# Sequence changes in a minibinder against a Nocardioides protein

The target was an endonuclease/exonuclease/phosphatase domain-containing protein from Nocardioides.

Target sequence: MALLVTANLGRGADTAEFLRNVRAIDAEAGSGAVIGFQEIDEDDRPDEHGALRHVLGRAFSFTNWHTRVPIGYGRRWKRKRSQAISASAGLFRLSPARVISEAVLVHDRGLELVVLNVHFPRNDPRLLSRWRSVDAKLRKRIAHWHARGRTVVWLGDANRGRLGPMHPLEQTLAHDGLDWIRVIKHPAGAQVRRTDTGTVDLTIDGHDALWARVDLHTPKEHR

Starting binder sequence: HMTGDERRRAEERERVAKEALQFRVPEFKAARERHGGDDRNPEVRAARRRFVAAFTEYVASLP

The predicted pose of the binder on its target:
């Protein structure tokens, strides 16, 4: 049993609101959670990364720590590998450069997921080429791991409320506004079945945290 | 479950902790600015410690 979470913590929240919001996510998360964070930039709130670690406590580890899009994972997960993947250039005064955070995580039952945390550029005509660059890179990473027999989860803020599939075997696990949790299934990979979905109310306009509760099974045990 | 008095005291503790945190944020930012973002500087480290103590207390005060 696991919880997949995406949370854009937004520049609009002050430090107290940020901490209250992280506490609210922690109350839902548990040791089986994997959380993609977006807009962790430390420009508006000092020591945001330290605050995440403090509130989530010793139960969580992080990868791609110094990016705007770190992945947090509870103690039932181990990190096999991770990287931050350059996905688009920035555009001066309009949008930052974008990376995709990629982690291969192994659940304590030996079941593996590839998790991609992504924050697409805003829906602005001046940023369309950047959006397409992130889209193409995400599709490339999905295809890379799918070709290797892995189940892939991508999650995050697409800055689009309507979004075509990134792969023919994609299933949407949860969707709220601009935020998505999707799985690309593979017969040889961990089998992911959503059992519940919901949100955590945050004080940030336009974004609650979005979660999907999932069961993980081996292909043979699923039957 | 909490009495009305307990609830009022809990709300006051949260309010006081929030105000302290809001004070420590600009203090820490100013210390870093004075020292060019040098997080190893003793004044910056001291400001960070006060800031961390304040957000620890604030998180502890949340329901």

Every judgment of binding here came from a predicted score for the interface, and the structures, too, were computed rather than measured.

1. Val52→Tyr, in the binder's second helix, underperformed the starting design in silico. The valine had only grazed the target's Asp47, and with tyrosine the binder could not be placed reliably on the target. The large ring may have lacked room among its neighbours. The starting design remained the running best.

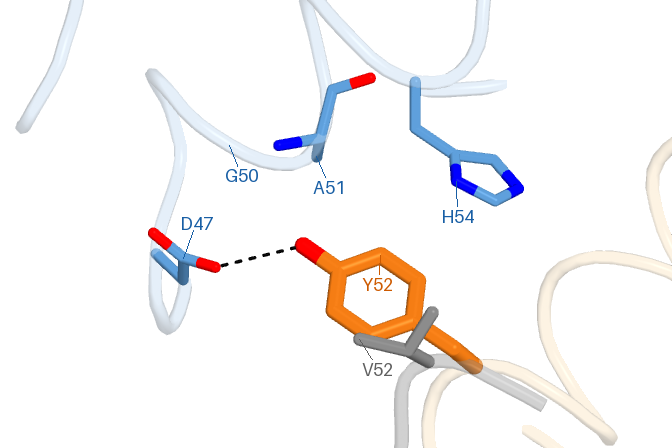
Val52→Tyr near the target's Asp47, Gly50, Ala51 and His54, with the old side chain in gray, the new one in orange and target residues in blue. These views use one predicted model apiece and draw its polar contacts as dashes; only those that persist from model to model count as bonds in the text.

2. The mutant combining Val25→Leu, Phe51→Val and Tyr58→Asn was far inferior by the score. Val25 in the first helix and Phe51 in the second had both rested against the target's Thr15 and Pro46, while the binder's Tyr58 had covered target Ala16 and Leu19. No dependable binding mode emerged. Removing two aromatic rings probably cost nonpolar packing, though no single change could be blamed.

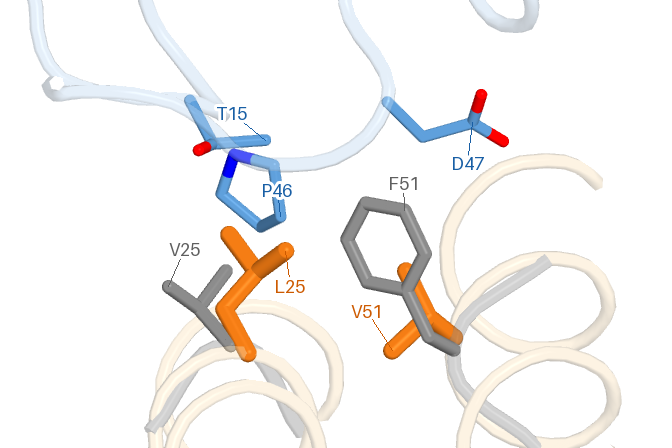
Val25→Leu and Phe51→Val, overlaid on the earlier pose beside the target's Thr15, Pro46 and Asp47.

3. Together, Leu21→Phe, Phe51→Met and Leu62→Met underperformed by a wide margin in silico. Leu21 had met the target's Thr15 and Ala16, Phe51 its Thr15 and Pro46, and Leu62, in the binder's tail, its Arg20 and Arg23. The mutant's placement was uncertain. All three replacements were hydrophobic, which suggests that shape mattered as well as greasiness at one or more of these sites.

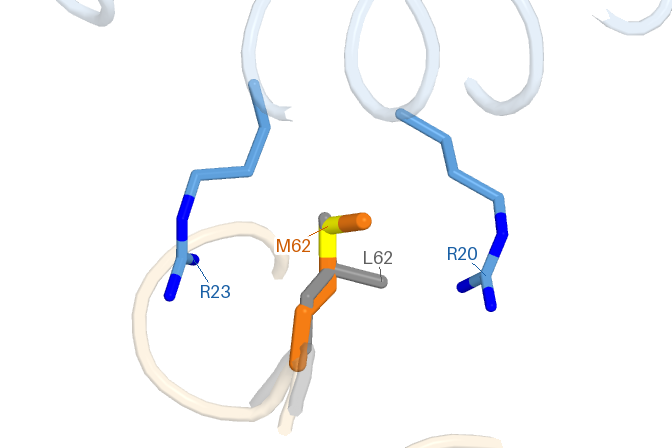
Leu62→Met, overlaid on the earlier pose beside the target's Arg20 and Arg23.

4. Leu21→Arg, Phe28→Leu and Phe55→Tyr made a mutant greatly inferior by the score, with no trustworthy model of the complex. The changes put a charge where leucine had touched the target's Thr15 and Ala16, removed a ring from its Pro46, and added a hydroxyl where phenylalanine had met its Leu19, Ala51 and His54. Burying polar groups without partners is costly and may have contributed.

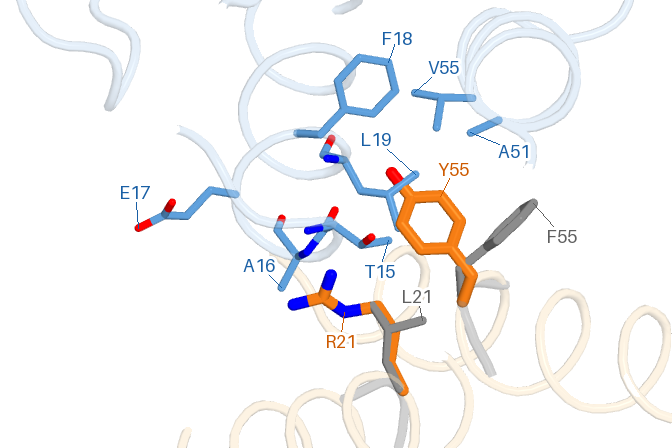
Phe55→Tyr and Leu21→Arg, overlaid on the earlier pose with target residues including Thr15, Ala16, Leu19 and Ala51.

5. Tyr58→Phe scored about level with the running best. Either ring lay against the target's Ala16 and Leu19, so the hydroxyl appeared dispensable on this nonpolar patch. The change was not adopted.

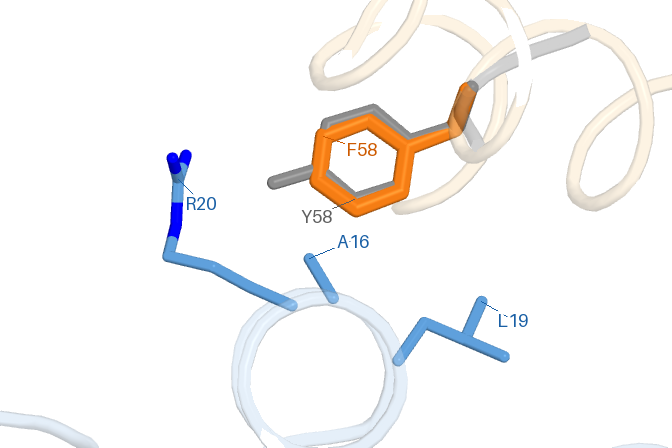
Tyr58→Phe beside the target's Ala16, Leu19 and Arg20.

6. With Thr56→Gln, in the second helix, the score was essentially unchanged. Threonine had both touched and hydrogen-bonded to the target's His54, whereas glutamine kept only the packing. That bond apparently counted for little, and the running best stayed as it was.

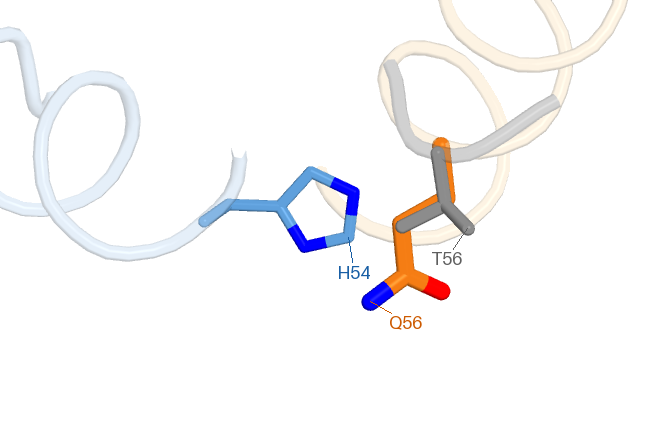
Thr56→Gln beside the target's His54.

7. Phe55→Ile far outperformed the starting design in silico. Isoleucine met the same target residues as phenylalanine: Leu19, Ala51 and His54. Nearby, the binder's Val52 came to rest on that histidine, while its Thr56 stopped packing there. The smaller, branched side chain plausibly let the second helix sit more comfortably on the target. This mutant became the running best.

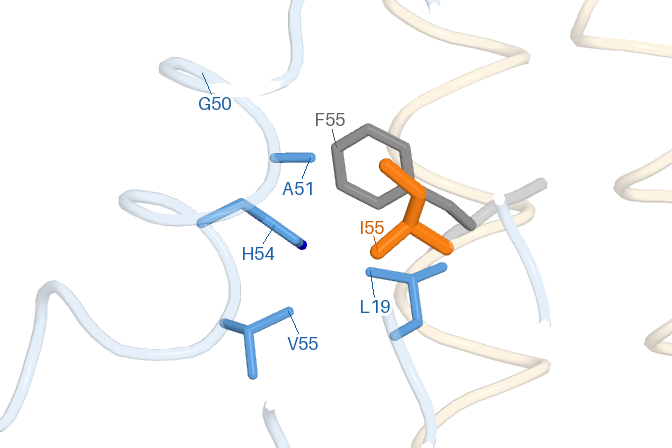
Phe55→Ile among the target's Leu19, Gly50, Ala51, His54 and Val55.

8. By the score, the combination of Ile55→Asp, Tyr58→Phe and Ala60→Gly was far inferior to the new running best. It yielded no reliable bound arrangement. Aspartate was a likely culprit, bringing a charge where isoleucine had contacted the target's Leu19, Ala51 and His54, whereas Tyr58→Phe had been harmless alone. The binder's Ala60 had no consistent target contact, but glycine there could have destabilized the helix.

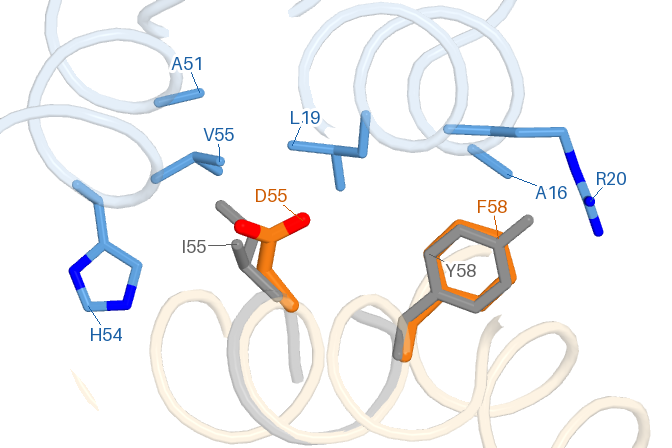
Ile55→Asp and Tyr58→Phe, overlaid on the earlier pose with target residues including Ala16, Leu19, Ala51 and His54.

9. Lys18→Leu, in the first helix, roughly matched the running best in silico. Lysine had leaned on the target's Ala16, which leucine scarcely reached, and the binder's Tyr58 picked up a contact with target Arg20. A more hydrophobic residue offered no evident advantage here, and lysine stayed.

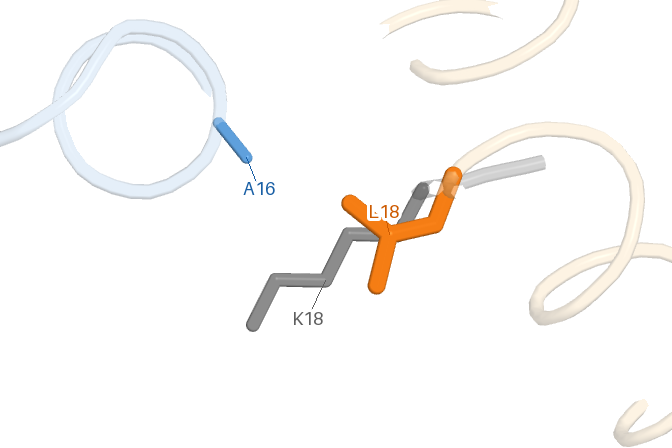
Lys18→Leu beside the target's Ala16.

10. Phe23→His, Val52→Tyr and Tyr58→Phe together proved far superior by the score. Where Val52 had simply touched the target's His54, tyrosine packed against target Gly50 and His54, hydrogen-bonded to Asp47 and formed a backbone hydrogen bond with His54. Binder position 23 had no steady contact before or after, and Phe58 kept the packing on target Ala16 and Leu19. Elsewhere, the binder's Leu21 reached target Leu19, while target Arg23 gained packing from the binder's Val59 and a backbone hydrogen bond with its Leu62. Tyr52 was a plausible contributor, although its effect was not isolated. Since it had hurt alongside Phe55 in mutant 1, the smaller Ile55, one helical turn away, may have made room for it. All three changes were carried into the new running best.

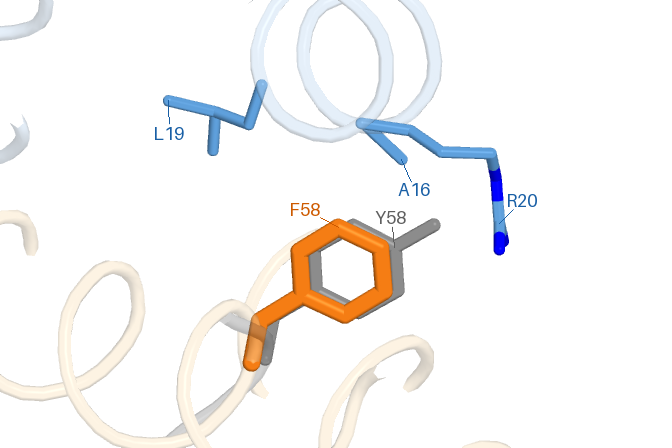
Tyr58→Phe with the target's Ala16, Leu19 and Arg20.

11. The mutant carrying Phe28→Leu, Leu62→Glu and Pro63→Glu underperformed heavily in silico. Phe28 had lain against the target's Pro46 and Asp47, while leucine only brushed Asp47. In the binder's tail, Glu62 and Glu63 formed salt bridges with target Arg20 and Arg23, respectively. However, Arg23 lost its packing with binder position 62 and its backbone hydrogen bonds with positions 59, 62 and 63, and the binder's Lys18 left target Ala16. The new charge pairs, probably exposed to water, seemingly could not repay these losses.

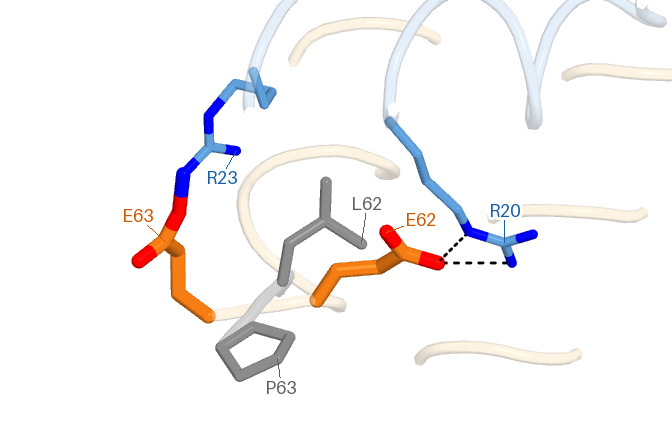
Leu62→Glu and Pro63→Glu beside the target's Arg20 and Arg23.

12. Leu21→Thr was inferior to the running best by the score. Leucine had spanned the target's Thr15, Ala16 and Leu19, but the shorter, more polar threonine made only glancing contact with Thr15 and Leu19. The binder's Ile55 also lost target Ala51, and its Arg48 lost a salt bridge to target Asp47, although its Arg32 gained one to target Glu42. Leucine's reach seemed to help seat both helices.

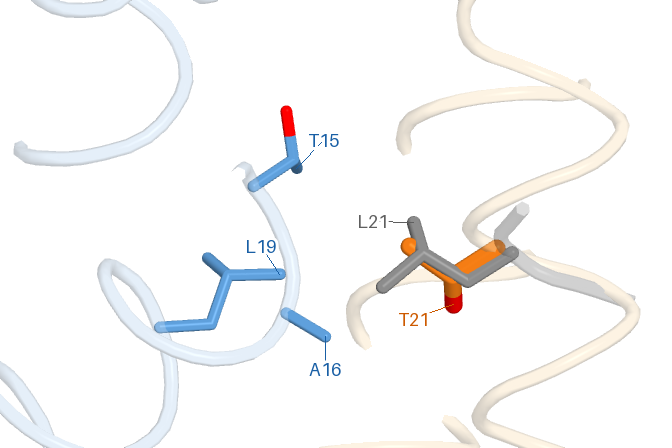
Leu21→Thr beside the target's Thr15, Ala16 and Leu19.

13. Glu11→Arg, Arg13→His and Arg24→Glu left the score about where it was. None of these first-helix positions steadily touched the target before or after, which probably explains why even charge reversals were tolerated. The binder's Val59 stopped packing against target Arg23 without evident cost. The changes were not kept.

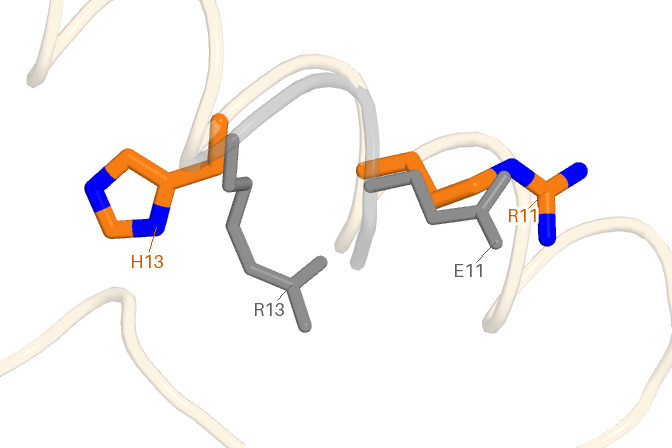
Glu11→Arg and Arg13→His, with no target residue near enough to be drawn.

14. On its own, Arg13→His performed on a par with the running best in silico. Neither side chain engaged the target consistently, in agreement with the previous mutant, and arginine was retained.

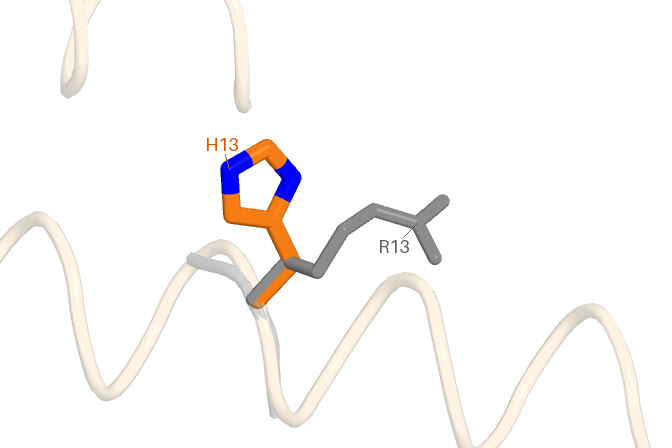
Arg13→His, with no target residue within drawing range.

15. Glu19→Lys made no appreciable difference to the score. This binder position had no lasting target contact with either charge. The salt bridge between the binder's Arg32 and the target's Glu42 appeared again, but with no apparent benefit, and the change was set aside.

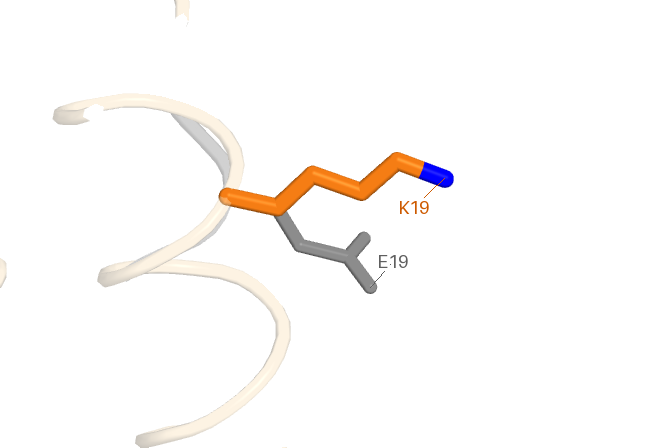
Glu19→Lys, with no target residue close enough to show.

16. Ile55→Asp alone fell far below the running best in silico. Isoleucine's contacts with the target's Leu19, Ala51 and His54 gave way to a complex that could not be modelled with confidence. This one change from mutant 8 was thus enough for a large loss, probably because a carboxylate had to shed water to approach a largely nonpolar surface.

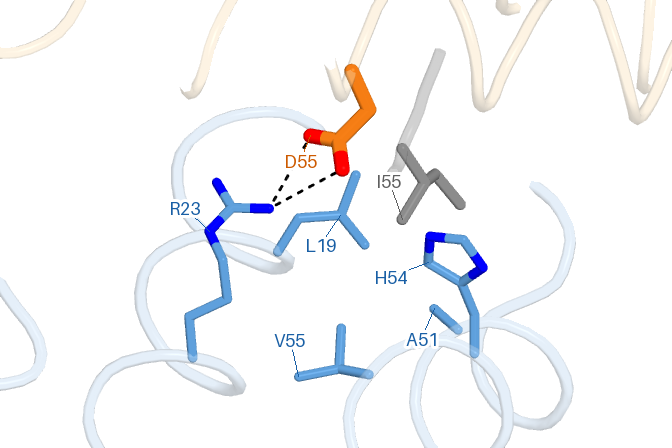
Ile55→Asp with the target's Leu19, Arg23, Ala51, His54 and Val55.

The best design overall was mutant 10, which carried Phe23→His, Val52→Tyr, Phe55→Ile and Tyr58→Phe. It was far superior to the start by the score, and its interface was predicted with confidence.

Final binder sequence: HMTGDERRRAEERERVAKEALQHRVPEFKAARERHGGDDRNPEVRAARRRFYAAITEFVASLP

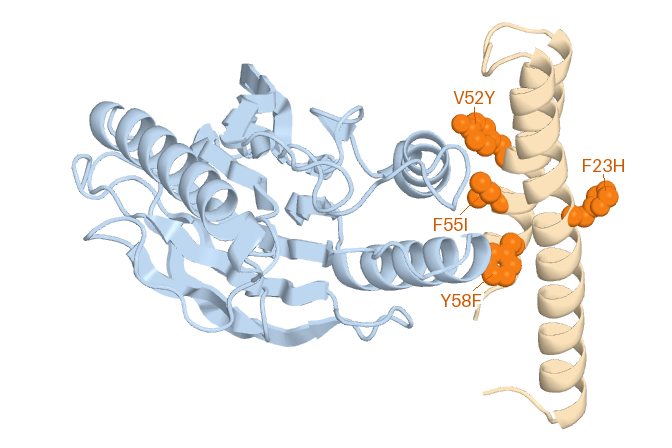
The final complex, with the target in pale blue, the binder in pale orange and the side chains that differ from the start as orange spheres.

Against this target, the predictions favored well-fitted nonpolar side chains over its Thr15, Ala16, Leu19 and Ala51. On the binder, that meant leucine at 21, isoleucine rather than phenylalanine at 55, and an aromatic ring at 58, with or without a hydroxyl. Alongside Ile55, the favored design had tyrosine at 52, reaching the target's Asp47, Gly50 and His54. It also kept Val25, Phe28 and Phe51 around target Pro46, and Val59, Leu62 and Pro63 at target Arg23, though none of these was changed alone. Salt bridges from the binder's Glu14 and Arg48 to the target's Arg20 and Asp47 were present but untested.

The predictions argued against aspartate at binder position 55, threonine at 21, and Tyr52 beside Phe55. They also disfavored combinations that removed the rings at 28 or 51 or traded the tail's contacts for salt bridges. Changing charges on the first helix away from the interface brought no predicted gain.